A protein surface rich in aromatic and aliphatic side chains poses a problem of fit. Covering it releases ordered water, but a binder has to match its shape and also satisfy the polar and charged groups along its edge. The site here is such a surface, mostly helical, on a glycolipid transfer protein domain-containing protein from Aphidomorpha.

Target sequence: MLYSILLFYNLKMFSVAAVQSAFHEALVQDQDVDIKNYVLAYQELCKFCSHLGGLFSFVVNDLEDKIGCLNQLVTEDELHFSTVQNMLNHETSNKLVFSGRSGSVTLLRLHRGLEFIILFMSKLLKLQPNDSTKRSAQEAYSQTLAKHHSWLIRNGALFAMNFLPCQRALYDQTIGNTSVEETLNTMPEMISKASKVHERVNNLLSDYEILNIP

The starting design is a 73-residue minibinder: MSEYLESMKKMAEDFREKAPELADELEDFVKYAEENNLSSEAQQEFLIKFFNKYFGDFLDDESLEDILRAKRQ

Its first helix lies against target W151, L152, F159 and F163. Its third helix and the following loop cover target L55 and F58 and reach toward D62 and R109. Each variant is compared with the baseline, meaning the best design so far. All structures and effects on binding are computed, not measured, with each verdict resting on how a structure predictor rates the interface.

## Variant 1: E3K

E3K leaves the ranking essentially unchanged. Binder E3, near the start of helix 1, rests against target F163, and lysine does the same. Both side chains have a hydrocarbon stem that can meet an aromatic ring, which may be why the charge matters little. The baseline keeps E3.

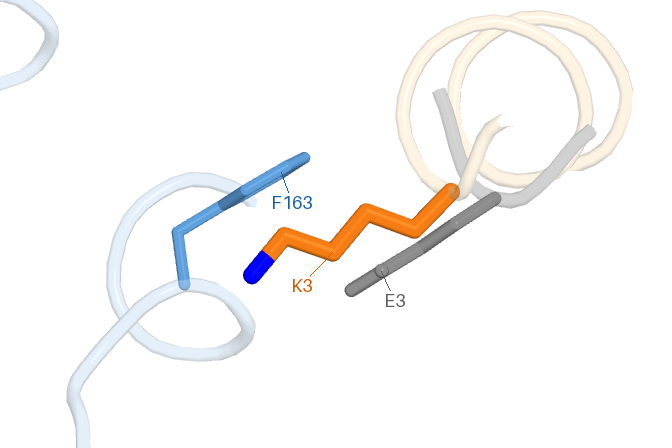
E3K beside target F163, with the old side chain in gray, the new one in orange and the target in blue. Here and below, any dashes link polar atoms that lie close in one sampled model; some don't hold up in repeat predictions, and the text doesn't count them.

## Variant 2: D61G

With D61G, the design ranks about level with the baseline. Binder D61, in the loop after helix 3, has no steady partner on the target, and glycine only grazes target H148. Removing the side chain frees the backbone but brings no substantial contact in this design, so the edit is set aside.

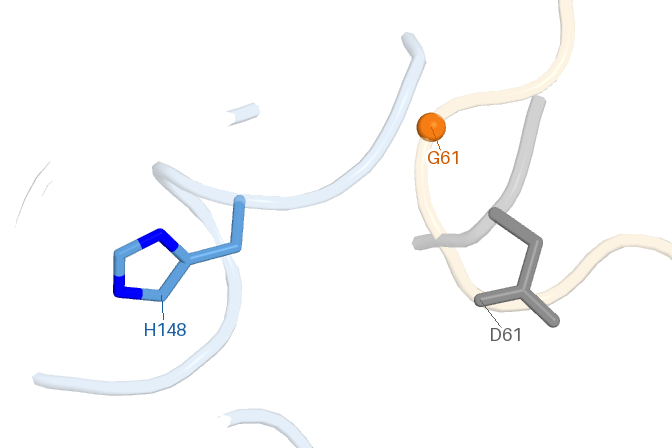
D61G near target H148, with the old binder overlaid on the new pose.

## Variant 3: K10L

K10L brings neither a predicted gain nor a loss. At this position in binder helix 1, neither lysine nor leucine consistently touches the target. Extra hydrophobic surface presumably earns nothing without a partner to bury it against, and K10 stays.

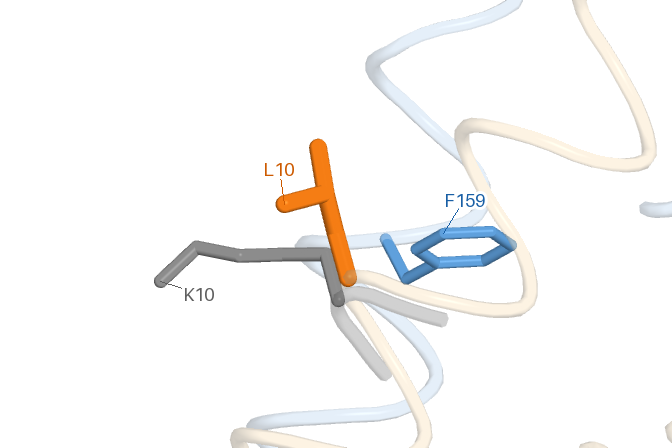
K10L shown with target F159.

## Variant 4: L47T

L47T ranks lower than the baseline. Binder L47, in helix 3, spans target L55 and F163, whereas threonine keeps L55 and meets F159 in place of F163. Threonine is shorter, branches close to the backbone and carries a hydroxyl, so it probably fills this nonpolar space less well. Leucine is retained.

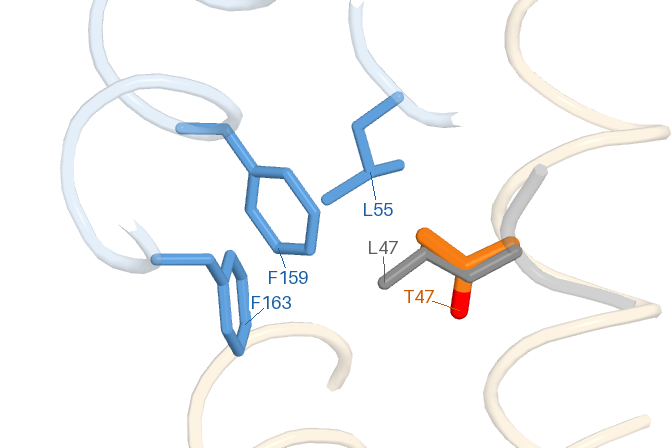
L47T among target L55, F159 and F163.

## Variant 5: F51L

For F51L, predicted binding holds about steady. The ring of binder F51, in helix 3, reaches target L55, F58, G156, F159 and A160, while leucine reaches only L55 and F58. Binder L59 also loses target F58 and I153, and binder D57 comes close to the like-charged target D62.

Meanwhile, binder N52 gains contact with target F58 and a hydrogen bond to target N61. These may offset the losses, though the contacts alone do not explain the tie. The baseline keeps F51.

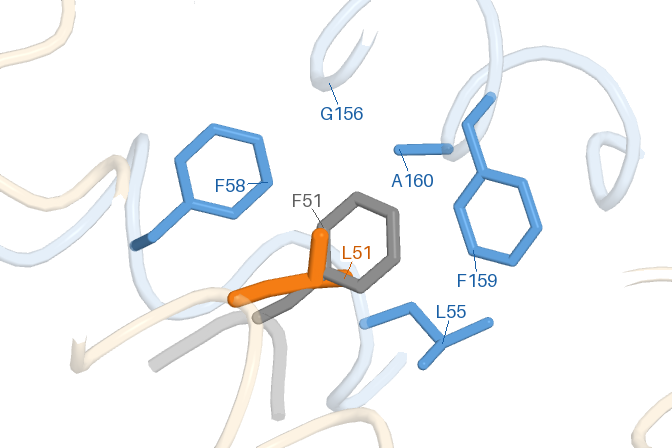
F51L with target L55, F58, G156, F159 and A160.

## Variant 6: F55V

F55V gives a predicted loss. Binder F55, in the loop after helix 3, lies across target F58, L152 and G156. Valine holds on to target F58 and finds I153, but gives up L152 and G156, and binder L47 slips away from target F163. A small branched side chain seems unable to span the surface that the ring covers, so F55 remains.

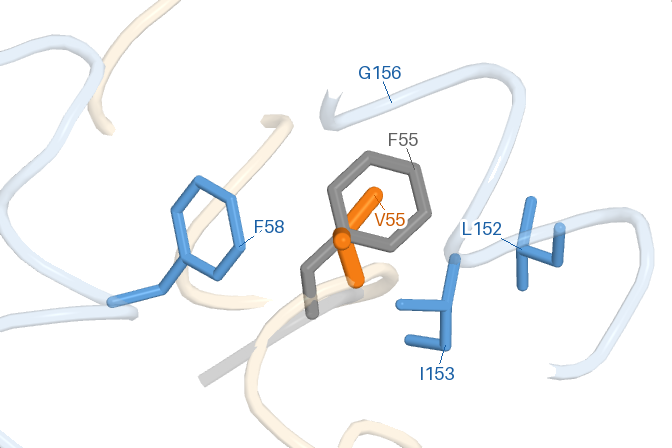
F55V with target F58, L152, I153 and G156.

## Variant 7: D57N

D57N ranks higher and becomes the baseline. Binder D57, another loop residue, has no stable target contact, and asparagine merely brushes target D62. More changes nearby: binder N52 meets target F58 and hydrogen-bonds to target N61, and the binder's own F58 settles against target F58. Binder S7 and L47 lose target F163, and binder F15 loses target N155.

Asparagine has nearly the shape of aspartate without the charge. A reasonable inference is that the loop can now approach the acidic target D62 with less repulsion.

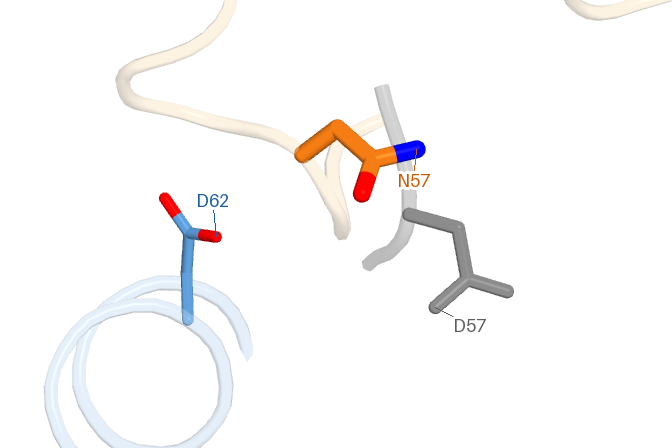
D57N next to target D62.

## Variant 8: L64W

L64W makes no clear difference to the ranking. Binder L64, in helix 4, touches target L152, but tryptophan finds no lasting contact despite its size. Elsewhere, binder S7 regains target F163 while binder F51 loses target F159. The contact from position 64 appears dispensable, and the edit is not carried forward.

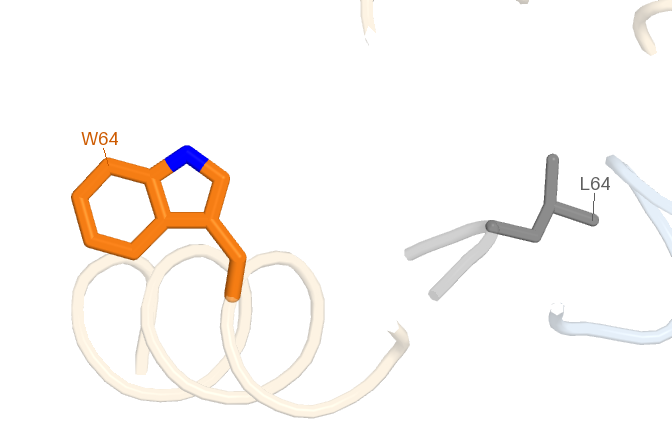
L64W, with the old binder overlaid on the new pose and no target residue near enough to draw.

## Variant 9: A19Y

The prediction for A19Y is a loss. Binder A19, in the loop after helix 1, lightly touches target W151, and tyrosine presses against both W151 and L152. The added contact does not explain the lower rank. The bulky ring may be awkward for the loop to accommodate, but that is conjecture. Alanine stays.

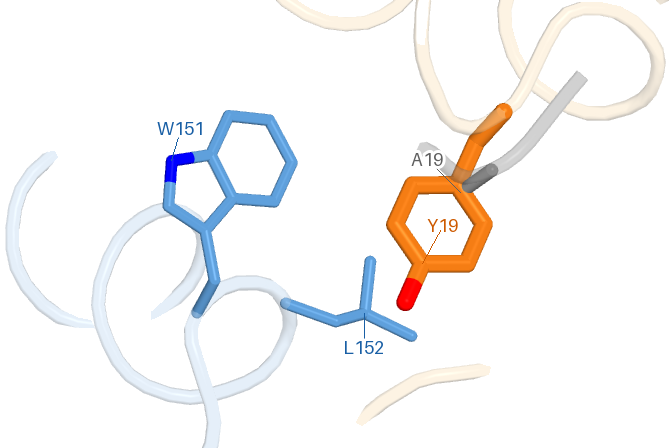
A19Y beside target W151 and L152.

## Variant 10: M11Q

M11Q yields a predicted gain and joins D57N in the baseline. In binder helix 1, methionine and glutamine both lie against target F159. Around them, binder S7 shifts from target F159 to F163, binder F15 recovers target N155, and binder Q44 reaches target L55, while binder F51 loses target G156.

Glutamine has about the length of methionine with a polar tip. Because its partner is unchanged, the benefit may come from a better seating of the surrounding helices.

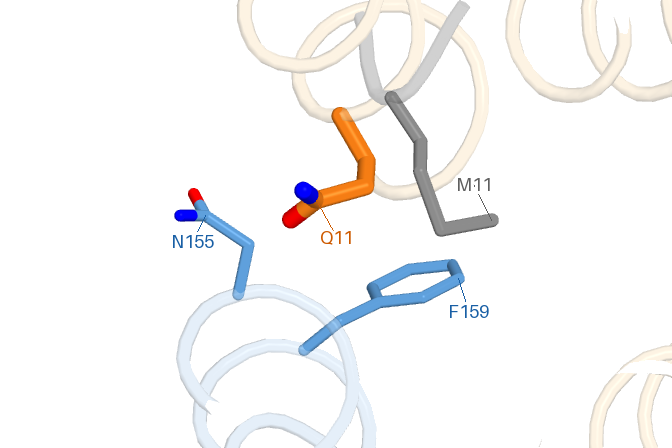
M11Q with target N155 and F159.

## Variant 11: L47V

L47V ranks far lower. In the current baseline, binder L47 bridges target L55, F159 and F163, but valine reaches only L55. Binder Q44 also loses target L55 and binder F50 loses target F159, although binder F51 regains target G156.

Valine is nonpolar, so polarity cannot account for both this result and that of L47T. The two replacements share a short, beta-branched shape, suggesting that leucine's reach, and perhaps its greater preference for helices, is what matters. L47 is kept.

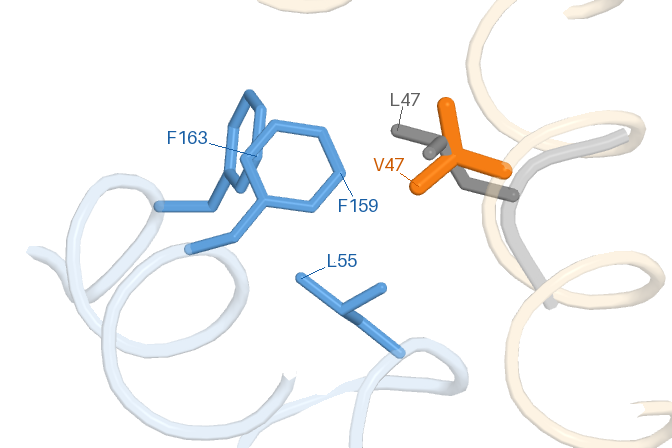
L47V among target L55, F159 and F163.

## Variant 12: L26A

L26A produces a large predicted loss. Binder L26 extends from helix 2 to target F159, a contact that alanine cannot maintain, and binder F15 loses target N155 as well. The drop is large for so modest a change at the interface, so leucine may also support the packing of the binder's own helices. The baseline retains L26.

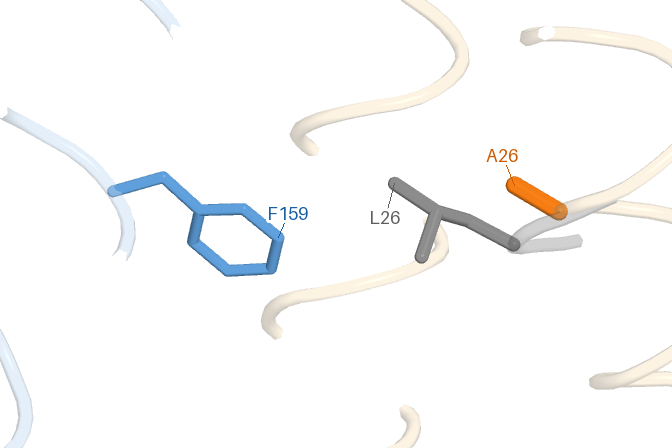
L26A shown with target F159.

## Variant 13: D61G

D61G, now made on top of M11Q/D57N, ranks higher and is carried forward. Binder D61 has no steady target contact, whereas glycine hydrogen-bonds through its backbone to target S150, including a backbone-to-backbone bond. Binder D66 gains a hydrogen bond to target S150 and contact with L152, which binder L64 gives up. Binder L59 leaves target R109 and L145 for L63.

Glycine permits backbone angles that other residues disfavor, which may let the loop fit closely here. The same edit is neutral in the starting design, so its value appears to depend on the earlier edits. D57N lies in the same loop, but no variant separates its influence from that of M11Q.

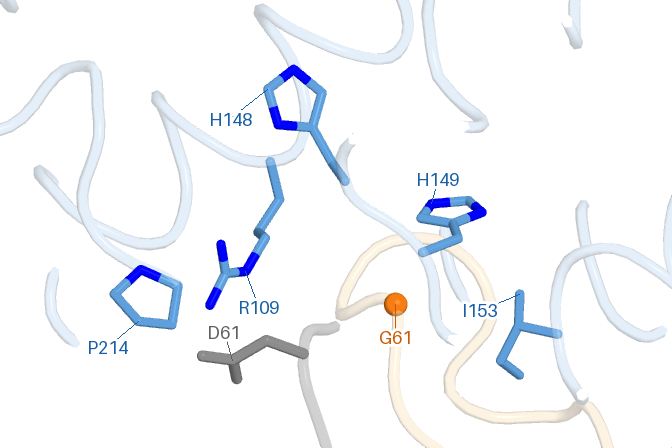
D61G with target R109, H148, H149, I153 and P214.

## Variant 14: E65L

After E65L, the ranking is much the same. Glutamate and leucine in binder helix 4 both lean on target L152, and binder G61 loses a backbone hydrogen bond to target S150. Glutamate's stem may already supply enough nonpolar contact, or better packing may be cancelled by the lost bond. E65 stays.

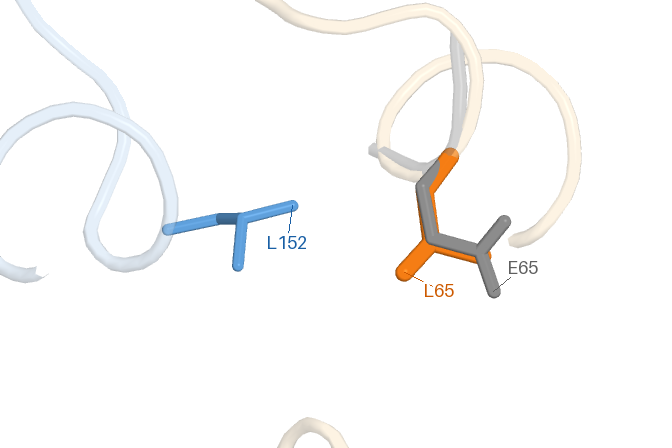
E65L beside target L152.

## Variant 15: F15Y

F15Y ranks below the baseline. Binder F15, in helix 1, nestles against target W151, L152 and N155. Tyrosine keeps these partners and adds a hydrogen bond to the backbone of target G156, but binder F50 loses target F159 and binder D66 loses target L152. Stripping water from the hydroxyl and making room for it may cost more than the bond returns. Phenylalanine is retained.

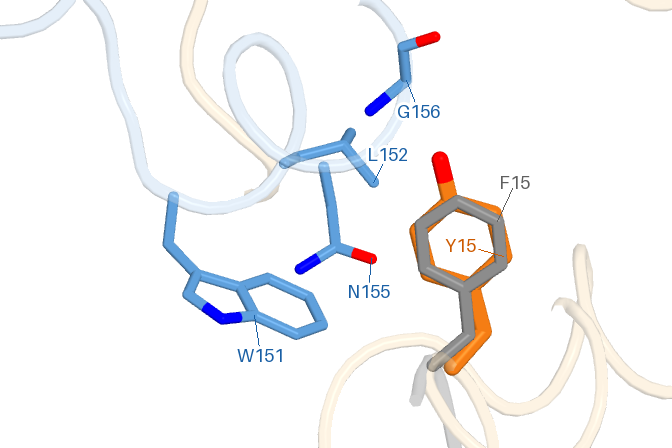
F15Y with target W151, L152, N155 and G156.

## What this target wants

The best design carries M11Q/D57N/D61G. It ranks far higher than the start, and its interface is predicted with confidence.

Final sequence: MSEYLESMKKQAEDFREKAPELADELEDFVKYAEENNLSSEAQQEFLIKFFNKYFGNFLDGESLEDILRAKRQ

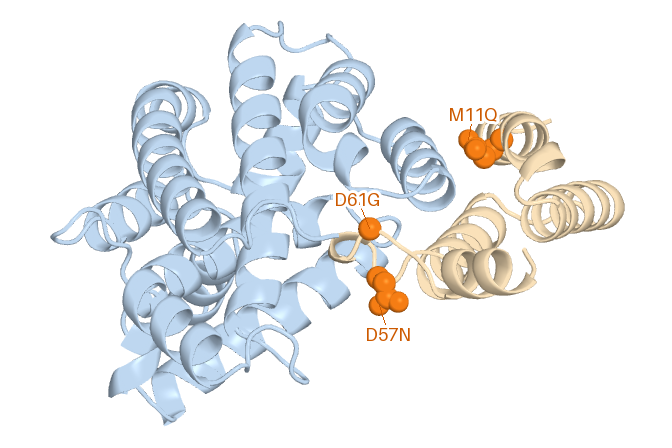
The final complex, with the target in pale blue, the binder in pale orange and the M11Q/D57N/D61G positions as orange spheres.

The predictions favor nonpolar side chains long enough to cover the target's hydrophobic face. Binder L47 spans target L55, F159 and F163, binder L26 meets target F159, and binder F55 bridges target F58 and L152. Phenylalanine is preferred to tyrosine at binder position 15, beside target W151, and glutamine to methionine at position 11. Position 51 tolerates leucine as well as phenylalanine.

At the polar edge, they favor neutral N57 in the binder loop and, with N57 and Q11 present, glycine at 61 to bond with target S150. In that modelled arrangement, binder N52 hydrogen-bonds to target S57 and N61, binder F58 sits among target F58, Y141, L145 and I153, and binder D60 forms salt bridges with target K66 and R109, though no variant tests these binder residues directly.

The predictions argue against shortening binder positions 26, 47 or 55, and against tyrosine at 15 or 19, even where it adds a contact. They show no benefit from extra hydrophobic bulk at 10, 64 or 65.